# Substitutions in a minibinder for 5-formyltetrahydrofolate cyclo-ligase

The target is 5-formyltetrahydrofolate cyclo-ligase from Aquirufa.

Target sequence: MKKSEIRNKHLALRKTWTKEEWNLRNSLMQDNLYTYLSNLPKGALVLSFQSILGKKEVDTKTIHDTLLLPPFEFKLAFPRVEGEGKMSAYLVHEKTSWITSNWGIQEPDPDTSEKIEPAEIHVVLVPLIGFDLQGHRVGFGKGFYDRFLSKCQPACLKIGLSLESPVKHIDDLHAFDIPLDVIISSEGLYTFH

Starting binder sequence: LNMTKKDFKDLFKEISEGIEKMEKAFKKDPNFESPEGKRAFGKRLELLVFLITARYIREAAKR

Backbone model:
Amino acid sequence: MKKSEIRNKHLALRKTWTKEEWNLRNSLMQDNLYTYLSNLPKGALVLSFQSILGKKEVDTKTIHDTLLLPPFEFKLAFPRVEGEGKMSAYLVHEKTSWITSNWGIQEPDPDTSEKIEPAEIHVVLVPLIGFDLQGHRVGFGKGFYDRFLSKCQPACLKIGLSLESPVKHIDDLHAFDIPLDVIISSEGLYTFH
Amino acid sequence: LNMTKKDFKDLFKEISEGIEKMEKAFKKDPNFESPEGKRAFGKRLELLVFLITARYIREAAKR
Repeated sequence: MKKSEIRNKHLALRKTWTKEEWNLRNSLMQDNLYTYLSNLPKGALVLSFQSILGKKEVDTKTIHDTLLLPPFEFKLAFPRVEGEGKMSAYLVHEKTSWITSNWGIQEPDPDTSEKIEPAEIHVVLVPLIGFDLQGHRVGFGKGFYDRFLSKCQPACLKIGLSLESPVKHIDDLHAFDIPLDVIISSEGLYTFH
Repeated sequence: LNMTKKDFKDLFKEISEGIEKMEKAFKKDPNFESPEGKRAFGKRLELLVFLITARYIREAAKR
């Protein structure tokens, strides 16, 4: 399937979910994620993302609340899109202010957060609309994550979060598309070589 | 189980410290005393105990 076809299919599917089905799909994915992350040292530095309200996306708020608590006690960073389409990561804390971007996404205020280097990050949680059995994803289509991930250390875990099943193959991949290490879905874990 | 007496003592200590931290965090929530808040705390407590215990068992099995 092409990226546009996958995007349309999955956005339409999300509209069919009841609140209860959405909650169940999130709970299953979250349990799989927490089990996977439980192998990491306490205080790992995780780049996450904020979901857009009301679009039946992955519930990242529940994930963030959980990862800040025992037994994880992780440090959380969030992306901010800056001038010239550059994506930067900002470490946040309890008093960090948030700014709504032009795309409706909550971003950390640079005045109340700390800019960090991609090389410091242990885990990147990568937003996606769909994924295939080879570890490739359908995302925003702007290439921000692909460029950012290219600057991370090789040991940095690249984790996709999904409430949907994979497609067999994404037909219209680009040479600069970076595959993920694992996708954590409602169904379980998908690992790639 | 390959867990020693020291492993069990360390496990209990980590769970106890984790419960204290989690209780402090939840008490900041104005909804904490509601039935919904208590259920949310209970679910996080179950997760905390499960994940810490599973890690100790898994690490002991490597020895």

Every structure and binding outcome described here is a computational prediction, not a measurement.

## Arginine 44 to tyrosine and arginine 58 to asparagine

The starting design serves as the current lead. On its second helix, Arg44 rests against and hydrogen-bonds to target Thr66, while Arg58 hydrogen-bonds to target Asn39. Per the model, binding after both substitutions moves sharply downward. The variant cannot be placed reliably on the target. Lost hydrogen bonds may be responsible, but neither substitution can be singled out.

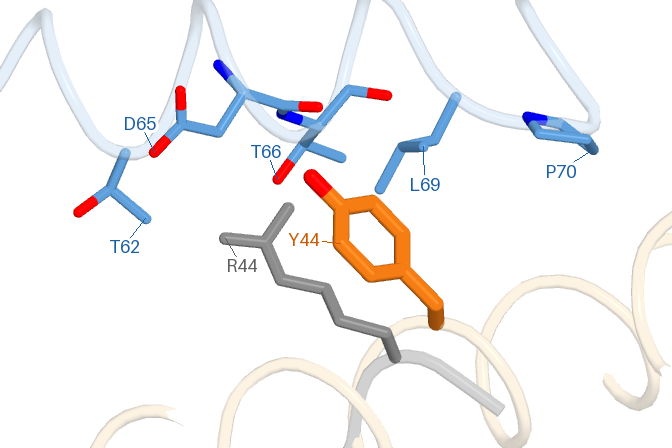
Arginine 44 to tyrosine, overlaid on the earlier pose near target Thr66 and Leu69, with the old side chain gray, the new one orange and target residues blue. Each close-up shows one of several predicted models, with close polar atoms joined by dashes; a bond that most other predictions lack is treated as absent in the text.

## Lysine 21 to isoleucine

Lys21, on the binder's first helix, lies against target Pro70 and forms a salt bridge with target Glu73. Isoleucine here likely makes a far poorer binder than the current lead. No dependable pose emerges. Lysine offers both a hydrocarbon stem for packing and a charged tip, and isoleucine probably substitutes poorly because it lacks that reach and charge.

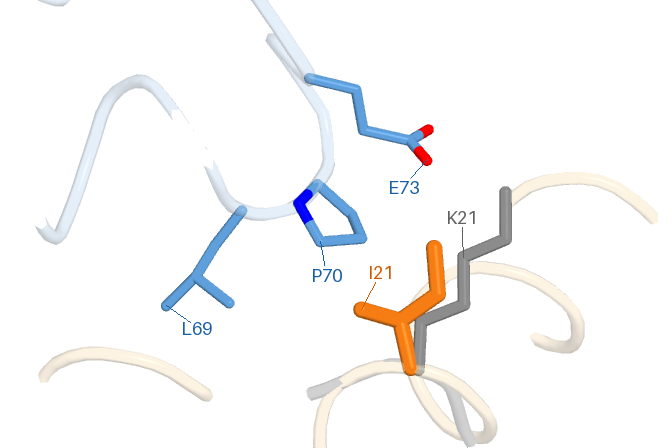
Lysine 21 to isoleucine, overlaid on the earlier pose near target Pro70 and Glu73.

## Arginine 55 to histidine

Arg55, on the binder's second helix, only grazes target Ser38. Next to the current lead, the histidine variant is predicted to bind much worse. Its placement is uncertain, and so faint an original contact does not explain the loss.

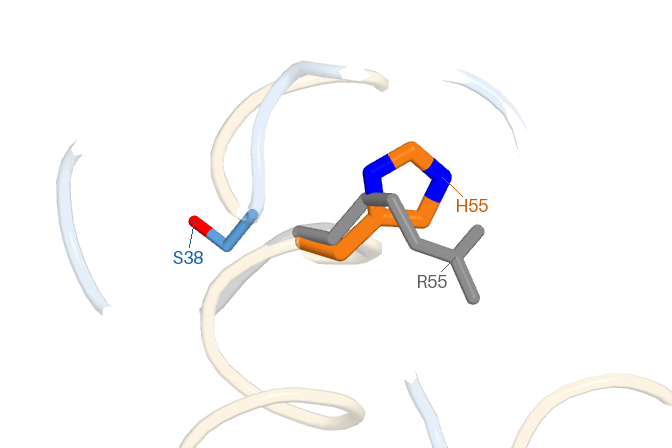
Arginine 55 to histidine, overlaid on the earlier pose near target Ser38.

## Phenylalanine 26 to valine

Phe26, on the binder's first helix, brushes target Leu69. With valine in its place, binding is expected to decrease greatly. The model finds no convincing arrangement. The large ring may shelter the interface edge or support the binder's fold in a way the smaller valine cannot.

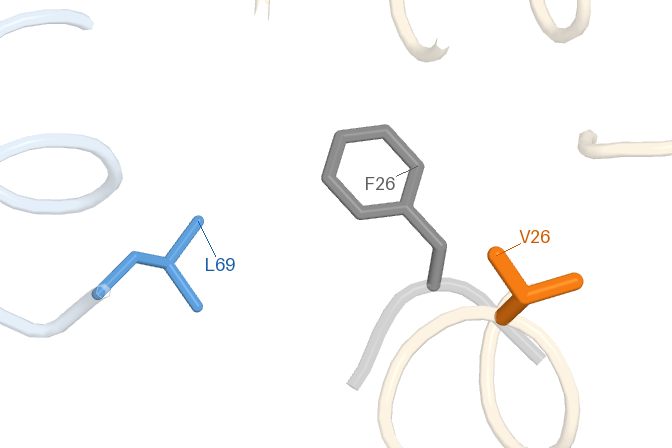
Phenylalanine 26 to valine, overlaid on the earlier pose near target Leu69.

## Arginine 44 to lysine and arginine 55 to methionine

These substitutions replace the binder's hydrogen-bond partner for target Thr66 and its light contact with target Ser38. Modelled binding falls far below that of the current lead, with no trustworthy pose. Keeping a positive charge at position 44 is not enough in this pair, although either substitution could be responsible.

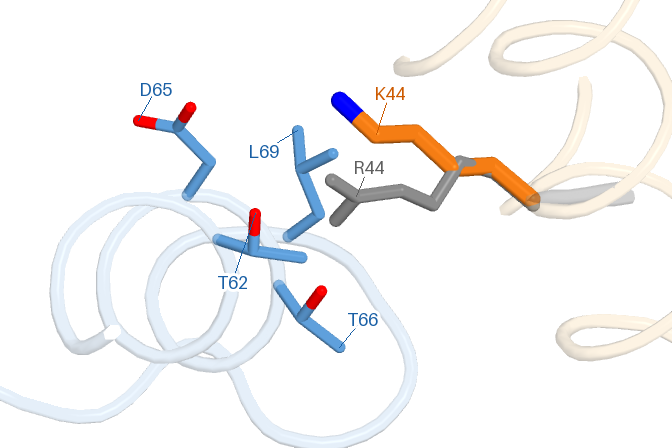
Arginine 44 to lysine, overlaid on the earlier pose near target Asp65 and Thr66.

## Glutamate 14 to leucine

Glu14, on the binder's first helix, just reaches target Lys42. Leucine here likely gives a poorer binder than the current lead, though the drop is milder than the preceding ones. Its contacts are unresolved. Opposite charges attract even without close packing, so removing the acid may cost a useful interaction.

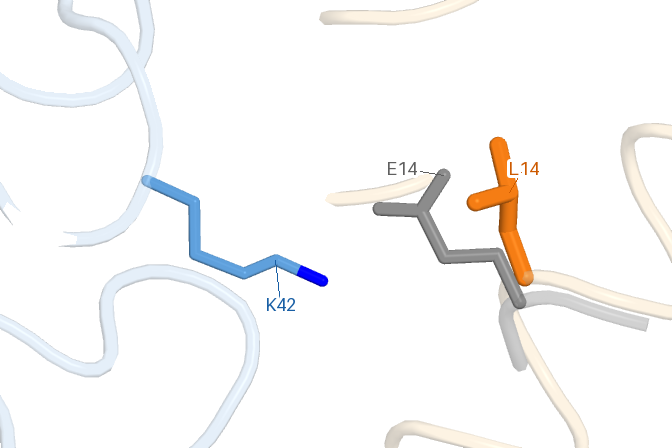
Glutamate 14 to leucine, overlaid on the earlier pose near target Lys42.

## Glutamate 14 to tryptophan and phenylalanine 50 to arginine

Binder Glu14 sits near target Lys42, and Phe50, on the binder's second helix, skims target Thr35. Next to the current lead, this variant is predicted to bind far worse. Its placement is unreliable. Losing the acid, adding bulk and introducing a positive charge could each contribute.

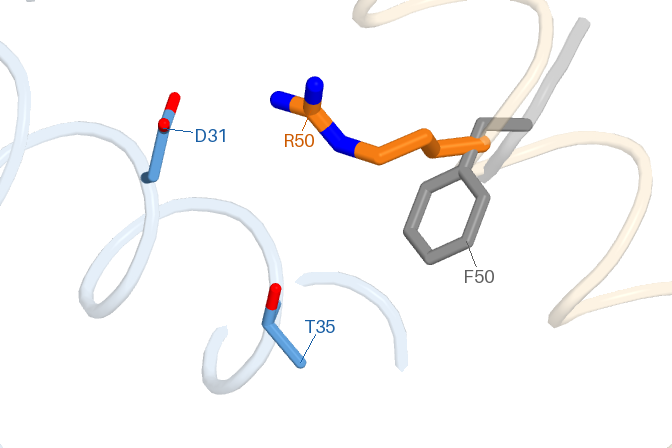
Phenylalanine 50 to arginine, with target Asp31 and Thr35.

## Lysine 21 to threonine and arginine 58 to lysine

Binder Lys21 contacts target Pro70 and Glu73, while binder Arg58 hydrogen-bonds to target Asn39. Once both are replaced, binding is expected to decrease steeply. No clear pose results. Threonine, like isoleucine, cannot form the salt bridge, which may account for the loss, but the effect of Lys58 is not isolated.

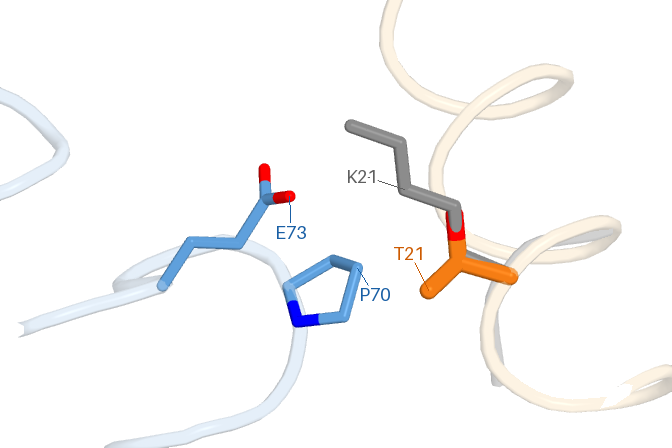
Lysine 21 to threonine, overlaid on the earlier pose near target Pro70 and Glu73.

## Arginine 44 to glutamine

Here binder Arg44, which leans on and hydrogen-bonds to target Thr66, changes alone. Per the model, binding moves upward, and this variant becomes the current lead. Gln44 keeps the hydrogen bond and settles against target Leu69. A shorter, neutral amide seems to suit this spot, where polar and hydrophobic target residues lie together.

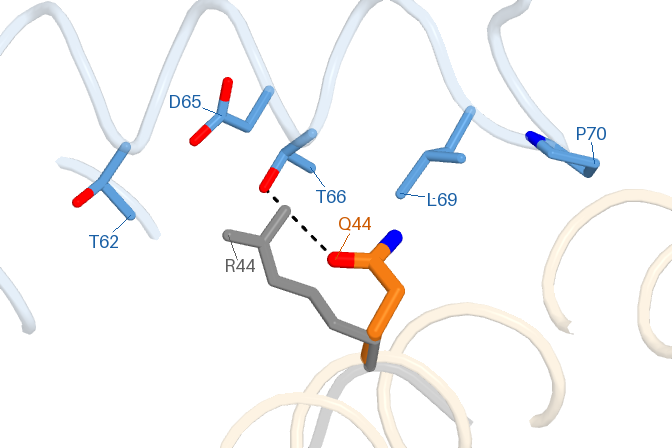
Arginine 44 to glutamine, with target Thr66, Leu69 and Pro70.

## Glutamine 44 to leucine

Binder Gln44 hydrogen-bonds to target Thr66 and contacts target Leu69. Leucine here likely makes a much poorer binder than the current lead. The model cannot settle on a pose. Leucine is similar in size but has no side-chain hydrogen-bonding group, suggesting that packing alone is insufficient.

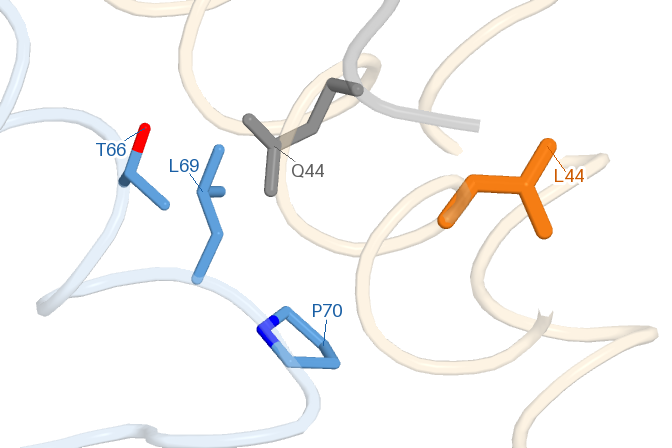
Glutamine 44 to leucine, overlaid on the earlier pose near target Thr66 and Leu69.

## Tyrosine 56 to histidine

Tyr56, on the binder's second helix, makes no consistent contact with the target. Next to the current lead, the histidine variant is predicted to bind far worse, and its position is uncertain. Interface contacts do not explain this; the tyrosine might support the binder's own structure.

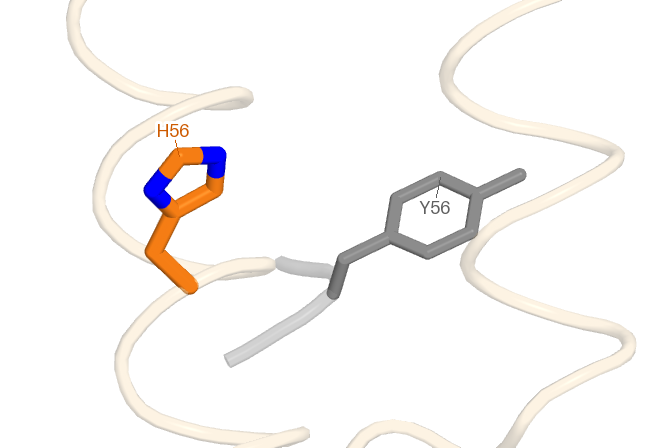
Tyrosine 56 to histidine, overlaid on the earlier pose, with no target residue close enough to draw.

## Isoleucine 52 to threonine and tyrosine 56 to histidine

Ile52, on the binder's second helix, presses against target Pro71, while binder Tyr56 has no regular target partner. With both replaced, binding is expected to decrease greatly, and no reliable pose appears. His56 alone already gives a large predicted loss, so this pair says little about Thr52.

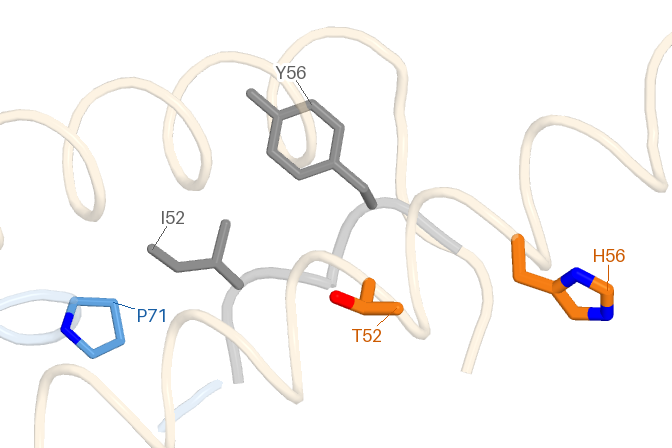
Isoleucine 52 to threonine and tyrosine 56 to histidine, overlaid on the earlier pose near target Pro71.

## Leucine 48 to proline

Leu48, on the binder's second helix, sits against target Pro70. Computed binding after this substitution drops far below that of the current lead. The new contacts cannot be assigned. Proline lacks the backbone hydrogen needed for helical hydrogen bonding, so it may distort the helix as well as removing leucine's packing.

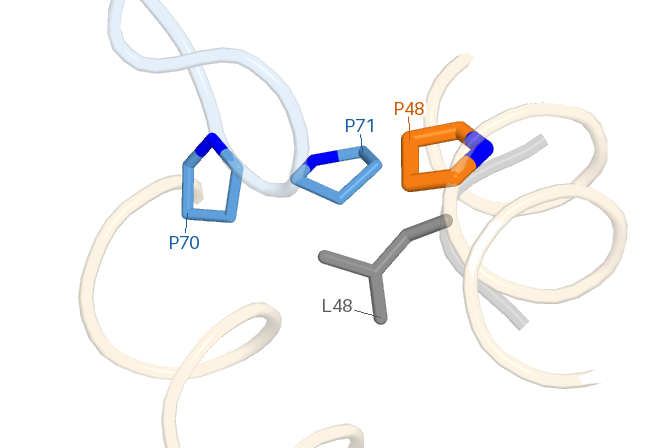
Leucine 48 to proline, overlaid on the earlier pose near target Pro70 and Pro71.

## Leucine 48 to glycine

This substitution removes the side chain with which binder Leu48 meets target Pro70. The result is likely a far poorer binder than the current lead, again without a dependable pose. Glycine and proline both sacrifice hydrophobic contact and disfavor helices, so these variants cannot separate the two explanations.

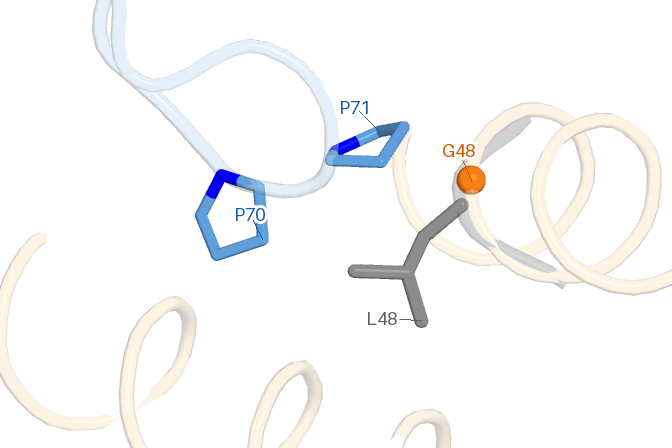
Leucine 48 to glycine, overlaid on the earlier pose near target Pro70 and Pro71.

## Phenylalanine 50 to threonine

In the current lead, binder Phe50 has no persistent target contact. The threonine variant is predicted to bind much better and becomes the current lead, carrying Gln44 and Thr50.

Thr50 makes no lasting target contact either, but other contacts shift. Binder Met22 now meets target Pro70, binder Lys43 forms a salt bridge with target Asp31, and binder Gln44 moves its hydrogen bond to the backbone of target Thr66. The benefit is probably indirect: removing the bulky ring may let the helices seat more favorably.

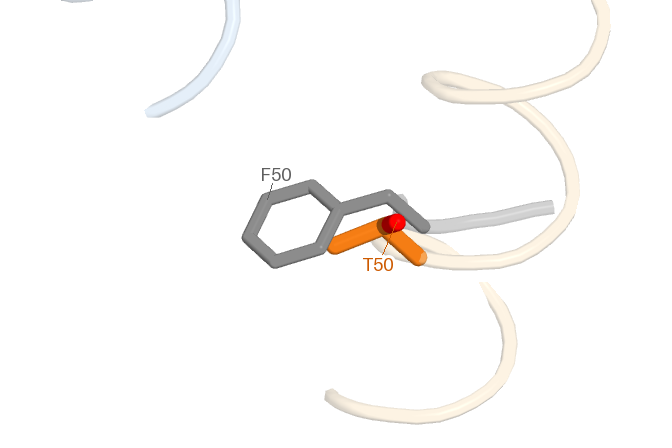
Phenylalanine 50 to threonine, with no target residue close enough to draw.

## Methionine 22 to phenylalanine

Met22, on the binder's first helix, lies against target Pro70. With phenylalanine there, binding is expected to decrease sharply relative to the current lead. The variant has no well-defined placement. Both residues are hydrophobic, so shape may be the issue, with flexible methionine fitting where a rigid ring cannot.

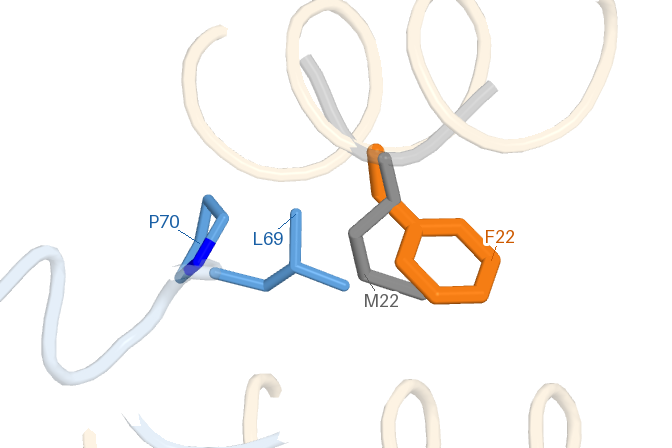
Methionine 22 to phenylalanine, overlaid on the earlier pose near target Leu69 and Pro70.

## Lysine 5 to glutamate and isoleucine 52 to threonine

Lys5, on the binder's first helix, has no stable target contact, while binder Ile52 rests on target Pro71. Per the model, binding after both substitutions moves upward, and both are kept. Glu5 also lacks a regular target partner, and Thr52 only grazes Pro71. These contacts do not explain the gain, and neither substitution can take the credit alone.

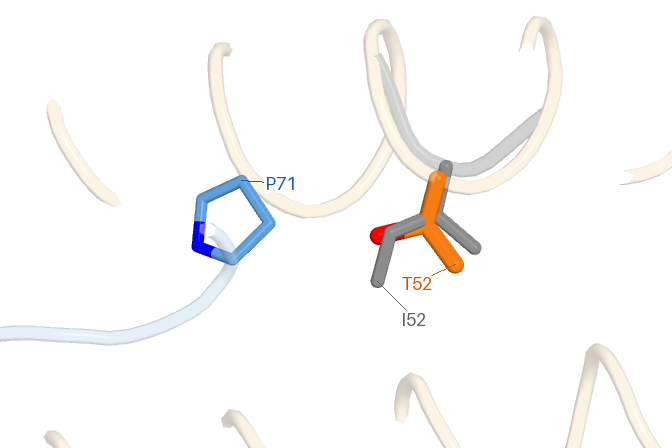
Isoleucine 52 to threonine, with target Pro71.

## What this target wants from a binder

The best design combines lysine 5 to glutamate, arginine 44 to glutamine, phenylalanine 50 to threonine and isoleucine 52 to threonine. It is predicted to bind far better than the starting design, with a confidently modelled interface.

Final binder sequence: LNMTEKDFKDLFKEISEGIEKMEKAFKKDPNFESPEGKRAFGKQLELLVTLTTARYIREAAKR

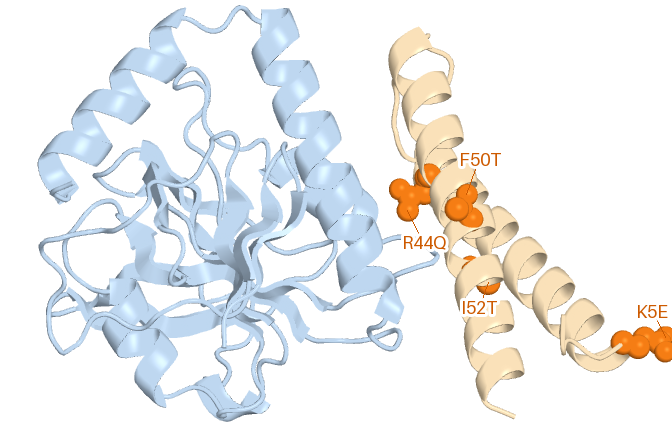
The final complex, with the target pale blue, the binder pale orange and side chains that differ from the start as orange spheres.

The predictions favor a hydrophobic binder surface covering the target loop from Leu69 to Phe72 and the neighboring helix. Binder Leu47 and Leu51 meet target Tyr34, and Leu51 also reaches target Ser38, Pro71 and Phe72, although neither leucine is varied here. Along the loop, the favored binder residues are helix-forming Leu48 against Pro70 and Pro71, flexible Met22 against Pro70, and aromatic Phe26 against Leu69.

Around this patch, the predictions favor complementary polar groups. Binder Lys21, Glu14 and Lys43 form salt bridges with target Glu73, Lys42 and Asp31, respectively, and binder Arg58 hydrogen-bonds to target Asn39. Glutamine is the preferred residue among those tried at binder position 44, where it hydrogen-bonds to the backbone of target Thr66 and Pro70. At binder position 50, small, polar threonine is favored over phenylalanine.

The predictions argue against removing the binder's charges at positions 14 and 21, or placing leucine at 44, phenylalanine at 22, valine at 26, or a helix breaker at 48. They also favor keeping binder Arg55 and Tyr56 over histidine, even though these residues make little or no contact with the target.